Target, the bulb-type lectin domain of comitin from Dictyostelium discoideum: MELLRQGEHLHSTSRSTLESKCRKYKLIMQNDGNLVLYIGSLKSQSDEYCLWSSASCGKGHGPYRLSMQEDGNLVIYDSRNSAIWASGTMGHGVRGHYSMKLRSSGQIVVYDKYKQILYSSKP

Starting antibody Fv: VH: QITLKESGPTLVKPTQTLTLTCTFSGFSGDDDDLGVSWIRQPPGKALEWLASIYFADENVYNPSLKSRLTVTKDTSKNQVVLTMTNMDPVDTATYYCARIRDNYFDYWGQGTLVTVSS VL: DIQMTQSPSSLSTSVGDRVTITCRASQDISGFLAWYQQKPGKAPKLLIYDADVLESGVASRFSGSGSGTDFTFTISSLQPEDVATYFCQQEKSGSATFGQGTKLEIK

The predicted pose of the binder on its target:
């Protein structure tokens, strides 16, 4: 599954991963609070296969969840519901059907209702 | 094998409504991140996107044409239907359907030329 | 509304030559741009998406680059079968817009 719909979550303790349609890229909500994009197998999770991260390792207190919110923001929360990372897209675009997707190019994007890209992990 | 094919009339009189059907195969009509789009090309001119219908329910229309356009789906038949009202000679074009993924069009039908003439 | 402007509008060159086509977006589209080939009398064919990712089955002589507003499409060594019109298309929004095309011919 490469898509996180509005109102859905990844949890660091269960259903923690997305995989691109091409199966080449994997995104994981880790138990250390970091959201990390890898190329290749998750079992070979070395720094040299990391393409991108939220850079939130060690922030807050686990467990963590990644939330695609109805306000358009993509947010990592810790166990105390403190936001430790966000895409910064609250209120952007046209509301109604926000989604986050791992594209087969190895990018994380946030879409609004009309598929306008509001956030990209790669400039 | 992924295919799309356009069908419908090739000649339409001014003011009439055009109805075109796109029949596709090789991919599911219930895949959440796919859809079908309609794009037209007047002879010798640039491509113009008309509308997209995503299988997860959101239709998107070209704002300059949306009062004239309706796109519907019948996923049990693997079909998408374009309806365009009040046709005019300037609407003469080759009409394509294409599969949309991530806002790009990875597979196209061969197109059908629609001529709008008295 | 994101407008796409291609240059040149037409190009005539020899087999084996390097071909460069550019596309400019009216606003920042990051790396979200596709390139298509349309041979005479045929439907467009996707060559490149996300500015620089080659679609499966597309020959390696085709490449793309760019980010922001300025994008380049390159054929490293022109082949006879590459006679076509080439289009860019922005992927930034679901309201797709295309460049006006570049007609490529062989001398």
């Amino acid at each position: 599954m490469e898509l996180l719909r509005q109102g859905e979550h990844l949890h660091s303790t269960s259903r923690s991963t997305l995989e691109s349609k091409c199966r080449k890229y994997k995104l994981i909500m880790q138990n250390d609070g970091n959201l990390v994009l890898y190329i290749g197998s998750l079992k070979s999770q070395s720094d040299e296969y990391c393409l991108w991260s939220s850079a939130s390792c060690g922030k807050g207190h686990g467990p963590y969840r990644l939330s695609m919110q109805e306000d358009g923001n993509l947010v990592i929360y810790d166990s105390r519901n403190s936001a430790i990372w966000a895409s910064g897209t609250m209120g952007h675009g046209v509301r109604g059907h926000y989604s986050m997707k791992l594209r087969s190019s190895g990018q994380i994007v946030v879409y609004d209702k009309y598929k306008q890209i509001l956030y990209s992990s790669k400039p | 094998q992924i295919t799309l094919k356009e069908s419908g009339p090739t000649l339409v009189k001014p003011t009439q409504t055009l109805t075109l059907t796109c029949t596709f195969s090789g991919f599911s009509g219930d895949d959440d991140d796919l859809g079908v789009s309609w794009i037209r090309q007047p002879p010798g001119k640039a491509l113009e996107w008309l509308a997209s219908i995503y299988f997860a329910d959101e239709n998107v229309y070209n704002p300059s044409l949306k009062s004239r356009l309706t796109v519907t789906k019948d996923t049990s038949k693997n079909q998408v239907v374009l309806t365009m009202t009040n046709m005019d000679p300037v609407d003469t074009a080759t009409y394509y359907c294409a599969r949309i993924r991530d806002n790009y069009f990875d597979y196209w039908g061969q197109g059908t030329l629609v001529t709008v003439s008295s | 509304d994101i407008q796409m402007t291609q240059s040149p509008s037409s190009l005539s060159t020899s087999v084996g030559d390097r071909v460069t086509i550019t596309c400019r977006a009216s606003q920042d589209i990051s790396g979200f741009l596709a390139w298509y080939q349309q041979k005479p009398g045929k439907a467009p064919k996707l060559l490149i998406y996300d500015a620089d990712v080659l679609e499966s089955g597309v020959a390696s002589r085709f490449s793309g680059s760019g980010s922001g507003t300025d994008f380049t499409f390159t054929i490293s060594s022109l082949q006879p079968e590459d006679v076509a019109t080439y289009f860019c298309q922005q992927e930034k929004s679901g309201s797709a817009t295309f460049g006006q095309g570049t007609k490529l011919e062989i001398k």

Binder residues carry H: or L: for the heavy or light chain, target residues have no prefix, and numbering is sequential along each chain. All structures and binding effects here are computed, not measured.

The site is rich in basic residues. Heavy-chain aspartates face R5, K21 and K101, while H:D102, L:D50 and L:E91 surround R103. L:F32 lies across R103, Q107, V109, I117 and S120, and CDR-H2 meets the loop residues H97, K113, Y114 and K115. Each variant is made from, and compared with, the best design so far, the incumbent.

## Variant 1

Q: What does H:V60I, one extra carbon in CDR-H2, do?

A: The modelled interface improves, and the edit is kept. Valine rests against Y114, whereas isoleucine also reaches K115. The added nonpolar contact probably helps, although contacts shift elsewhere too.

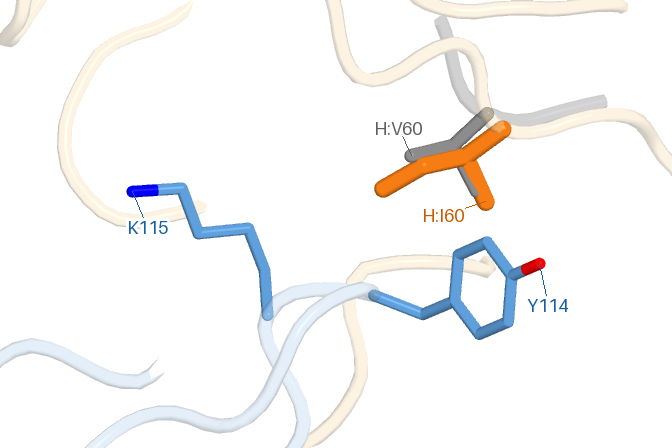
H:V60I beside Y114 and K115, with the old side chain gray, the new one orange and target residues blue. These views use one predicted model apiece and draw its polar contacts as dashes; the description keeps to bonds found in a majority of the models.

## Variant 2

Q: How does H:E58L/H:I60A, also in CDR-H2, fare?

A: It ranks about the same, so the incumbent stays. Leucine touches H97 and K113 as glutamate does, while alanine lets go of Y114 and K115. A gain at H:58 may offset a loss at H:60, but neither is isolated.

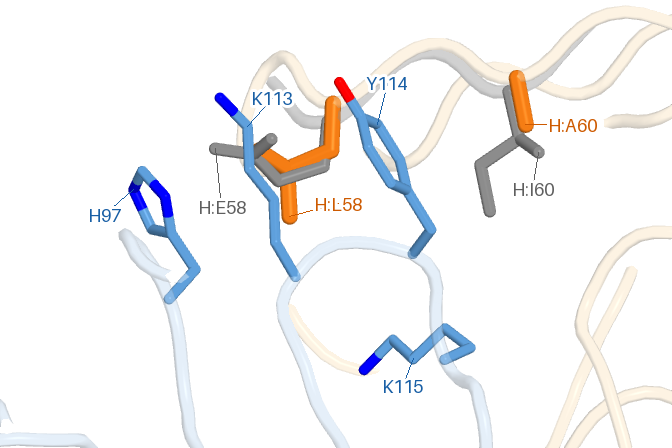
H:E58L/H:I60A with H97, K113, Y114 and K115.

## Variant 3

Q: What about H:A56L/H:E58I in the same loop?

A: Predicted binding is stronger, and both edits carry forward. H:L56 makes no lasting contact where alanine grazes H97, and H:I58 keeps H97 but loses K113. Elsewhere, H:D31 regains a salt bridge to K21. Removing a charge from a packed position may help, though the local contacts do not explain the gain.

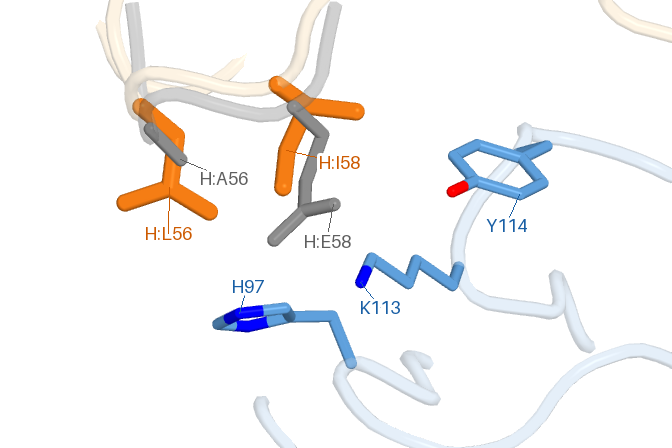
H:A56L/H:E58I with H97, K113 and Y114.

## Variant 4

Q: What follows from L:K92Y in CDR-L3?

A: Predicted affinity decreases. Tyrosine preserves the backbone hydrogen bond with I117 but shifts its packing from I117 to Q116. Farther off, the H:D31 salt bridge to K21 disappears, as does the contact of H:I60 with K115. No single change clearly accounts for the result.

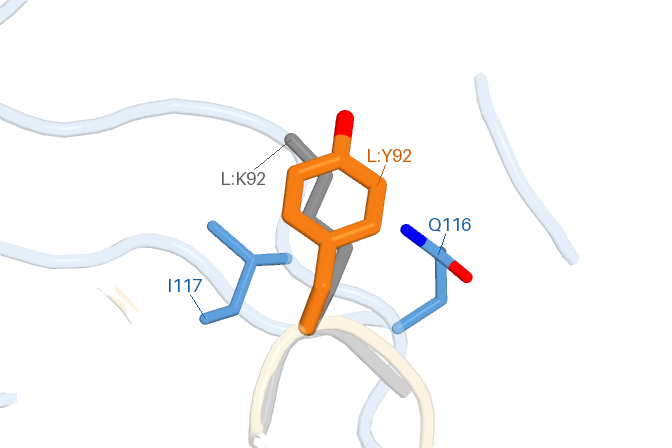
L:K92Y beside Q116 and I117.

## Variant 5

Q: How does a polar ring in CDR-H2, H:I58H, compare?

A: Predicted binding is essentially unchanged, and isoleucine stays. Histidine retains H97, leans on K113 and hydrogen-bonds to its backbone. That bond may only repay the cost of taking a polar group out of water.

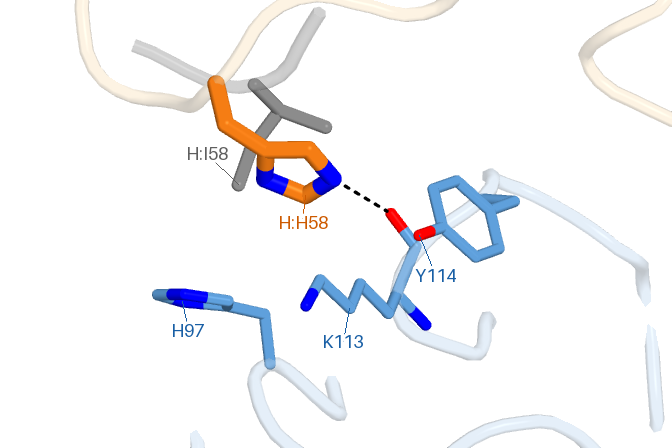
H:I58H with H97, K113 and Y114.

## Variant 6

Q: What happens with H:N103D/L:K92R, in CDR-H3 and CDR-L3?

A: The variant ranks worse. Arginine reproduces lysine's contacts with I117, but aspartate loses asparagine's hydrogen bond to the K115 backbone. An amide can donate a hydrogen bond and a carboxylate cannot, a plausible cause that this pair cannot confirm.

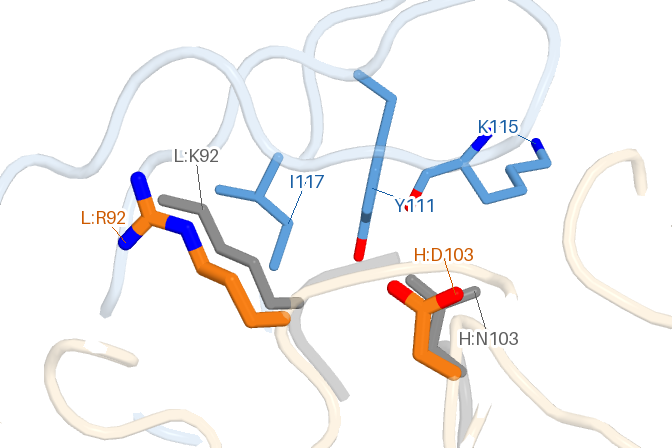
H:N103D/L:K92R with Y111, K115 and I117.

## Variant 7

Q: Where does H:D102W in CDR-H3 lead?

A: The modelled interface deteriorates sharply, and the binder adopts a different pose. Aspartate pairs with K101 and hydrogen-bonds to Y111 and, through backbone, R103. Tryptophan instead lies against L3, K101, Y111 and K115. Bulk apparently cannot replace that polar network.

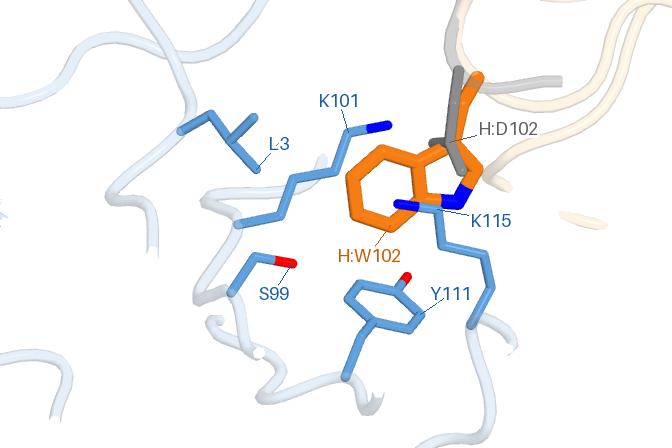
H:D102W with L3, K101, Y111 and K115, the old binder overlaid on the new pose.

## Variant 8

Q: And H:D102E/L:D50S, in CDR-H3 and CDR-L2?

A: This ranks far worse. No reliable pose emerges, so the new contacts cannot be read. Glutamate lengthens the acid facing K101, and serine removes a charge that pairs with R103. Either change, or both, could unsettle the interface.

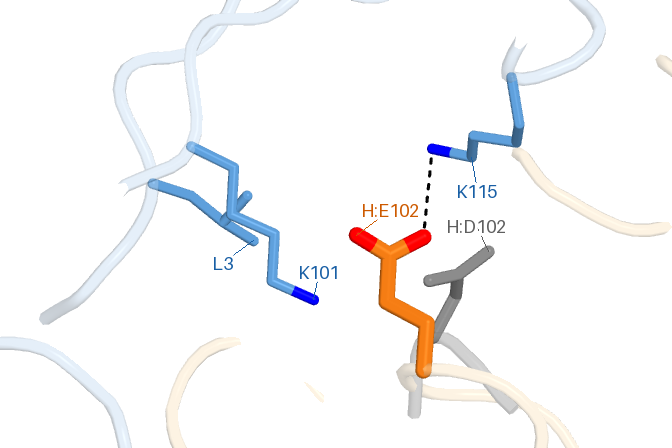
H:D102E with L3, K101 and K115, the old binder overlaid on the new pose.

## Variant 9

Q: What does a branched side chain in CDR-L3, L:K92I, do?

A: Predicted affinity holds level, and the incumbent remains. The backbone bond with I117 persists, suggesting that lysine's charge is dispensable. Many surrounding shifts resemble those with tyrosine, so the contacts do not clearly explain why the two differ.

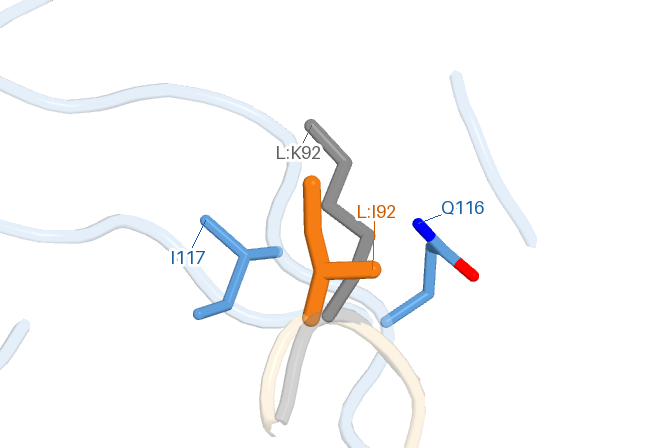
L:K92I beside Q116 and I117.

## Variant 10

Q: How does H:N59K/H:R101E, in CDR-H2 and CDR-H3, rank?

A: It ranks slightly better and becomes the incumbent. H:59 only brushes Y114 before and after. At H:101, an arginine near the positive K21 and K101 gives way to a glutamate that forms salt bridges with them, though it sits near the negative E2. Charge reversal is the likelier explanation, but is not tested alone.

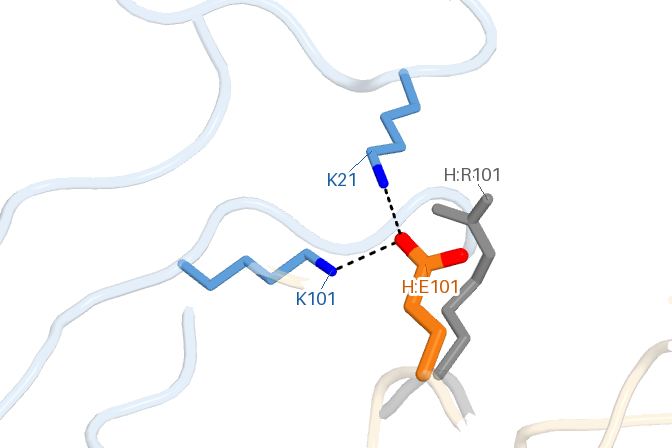
H:R101E with K21 and K101.

## Variant 11

Q: What comes of H:I58F/L:F32Y, in CDR-H2 and CDR-L1?

A: The variant is predicted to bind far more weakly, in a different pose. L:32 leaves the patch around V109 and I117 for M1, L3 and R5, while H:58 moves from H97, K113 and Y114 to K21, C22 and S104. This variant alone cannot tell us which edit drives the move.

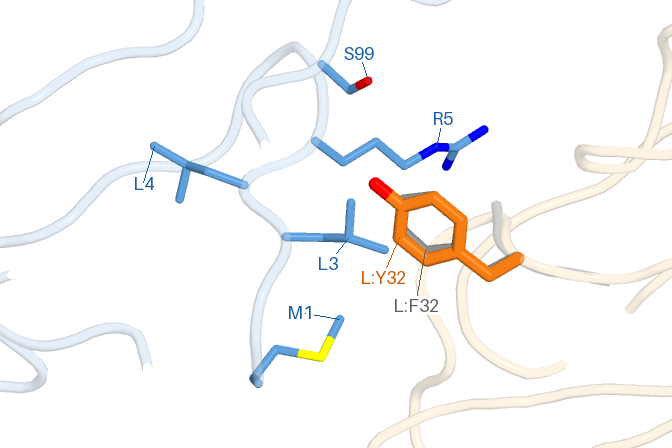
L:F32Y with M1, L3 and R5, the old binder overlaid on the new pose.

## Variant 12

Q: What does H:I58F do by itself?

A: It ranks about level and is not kept. Phenylalanine covers H97, K113 and Y114 just as isoleucine does. That implicates L:F32Y, alone or in combination, in the previous result, perhaps because its hydroxyl fits poorly against a partly nonpolar patch.

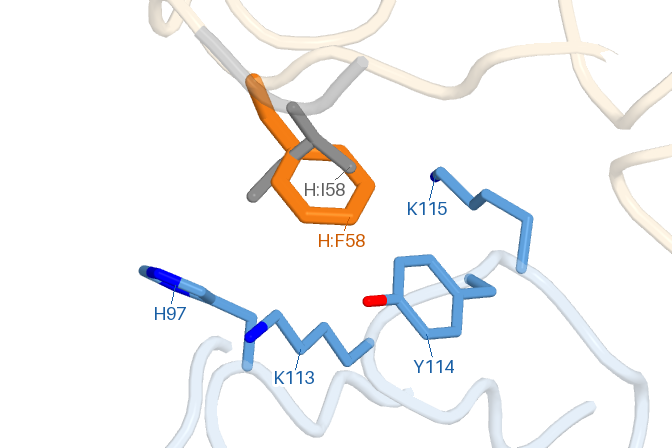
H:I58F with H97, K113, Y114 and K115.

## Variant 13

Q: How about H:I60A/L:D50Q, in CDR-H2 and CDR-L2?

A: Predicted binding is weaker. Alanine loses K115 and scarcely reaches Y114. Glutamine hydrogen-bonds to R103, S105 and Q107 but lacks aspartate's salt bridge to R103. Lost packing and lost charge may both contribute.

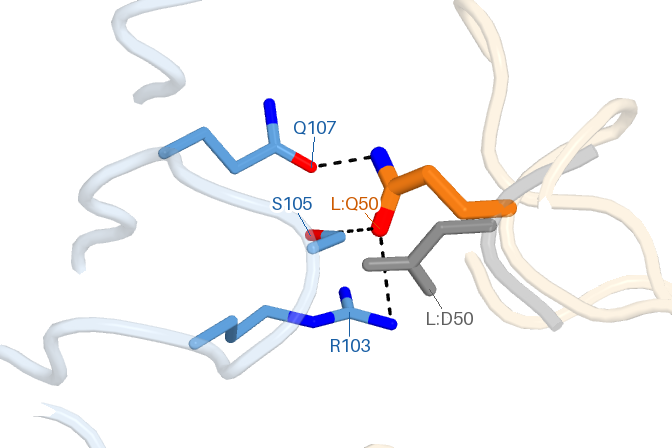
L:D50Q with R103, S105 and Q107.

## Variant 14

Q: What is the effect of H:D32W/L:D50E, in CDR-H1 and CDR-L2?

A: Predicted affinity decreases slightly. Tryptophan trades a salt bridge with R5 for packing against L3 and R5. Glutamate maintains the pairing with R103 and the hydrogen bond to S105, which may keep the penalty small. The cost cannot be assigned to either edit.

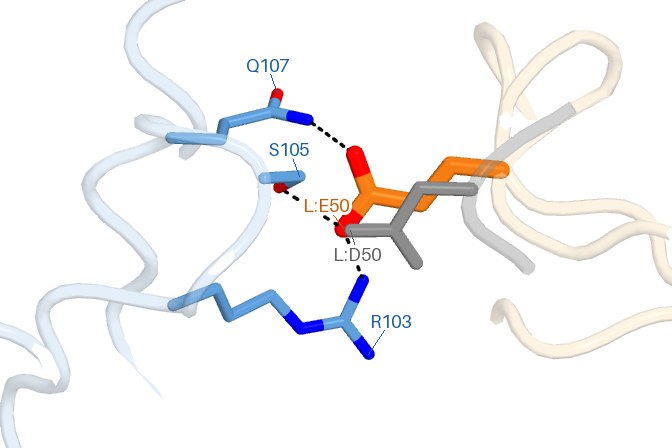
L:D50E with R103, S105 and Q107.

## Variant 15

Q: How does H:I58W/H:Y104D, in CDR-H2 and CDR-H3, fare?

A: The modelled interface deteriorates. Tryptophan keeps H97 and K113 and bonds to the K113 backbone, but loses Y114. Aspartate forms a salt bridge with R103, which tyrosine only skims, while L:E91 loses its own. The new acid may simply displace an existing partner, though tryptophan's bulk could also matter.

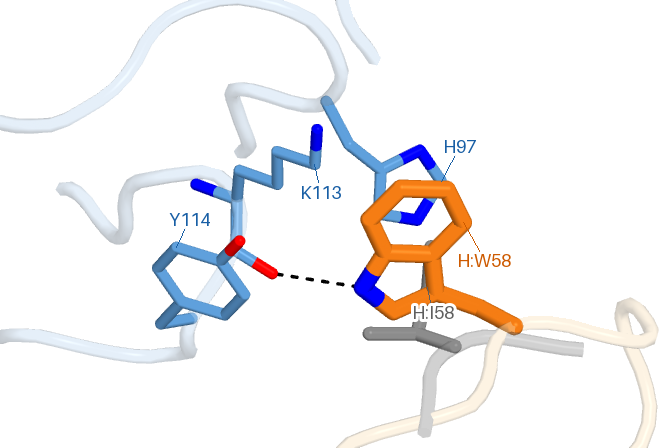
H:I58W with H97, K113 and Y114.

## Variant 16

Q: And the opposite charge in CDR-H3, H:Y104R?

A: Predicted binding is about the same, and the incumbent stands. Arginine brings positive charge near R103, and the backbone hydrogen bond between H:D102 and R103 is lost. These contacts do not explain the tolerance, although a flexible side chain might ease the repulsion.

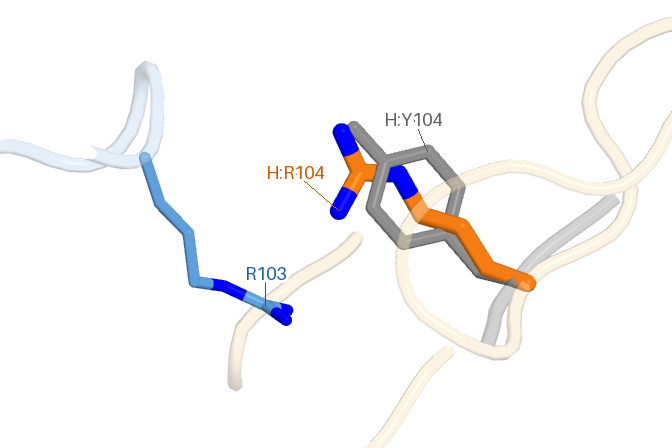
H:Y104R beside R103.

## The resulting design

The best design is variant 10, which carries H:A56L/H:E58I/H:N59K/H:V60I/H:R101E. It ranks far better than the start, and its interface is predicted with confidence.

Final sequence: VH: QITLKESGPTLVKPTQTLTLTCTFSGFSGDDDDLGVSWIRQPPGKALEWLASIYFLDIKIYNPSLKSRLTVTKDTSKNQVVLTMTNMDPVDTATYYCARIEDNYFDYWGQGTLVTVSS VL: DIQMTQSPSSLSTSVGDRVTITCRASQDISGFLAWYQQKPGKAPKLLIYDADVLESGVASRFSGSGSGTDFTFTISSLQPEDVATYFCQQEKSGSATFGQGTKLEIK

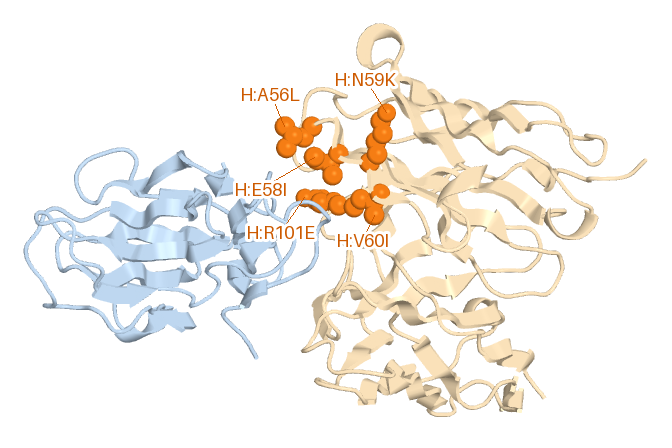
The final complex, with the target pale blue, the binder pale orange and side chains that differ from the start as orange spheres.

## What this target wants

The predictions favor acids facing the target's basic residues: H:D102 at K101 and R103, L:D50 and L:E91 at R103, H:E101 at K21 and K101, and the CDR-H1 aspartates at R5, K21 and K101. They also favor keeping the H:N103 amide against the K115 backbone.

Packing carries the rest, with phenylalanine at L:32 over V109 and I117, and isoleucine at H:60 against Y114 and K115. H:58 accepts several uncharged side chains, with isoleucine, histidine and phenylalanine ranking alike. L:92 bonds through its backbone and takes lysine or isoleucine.

The predictions argue against tryptophan at H:102 and tyrosine at L:92. On the less certain evidence of paired edits, they also discourage tyrosine at L:32, lengthening H:D102, neutralizing L:D50, shrinking H:I60, and adding acids at H:103 or H:104. Even on this basic surface, negative charge appears to help only where it finds a partner without disrupting an existing bond.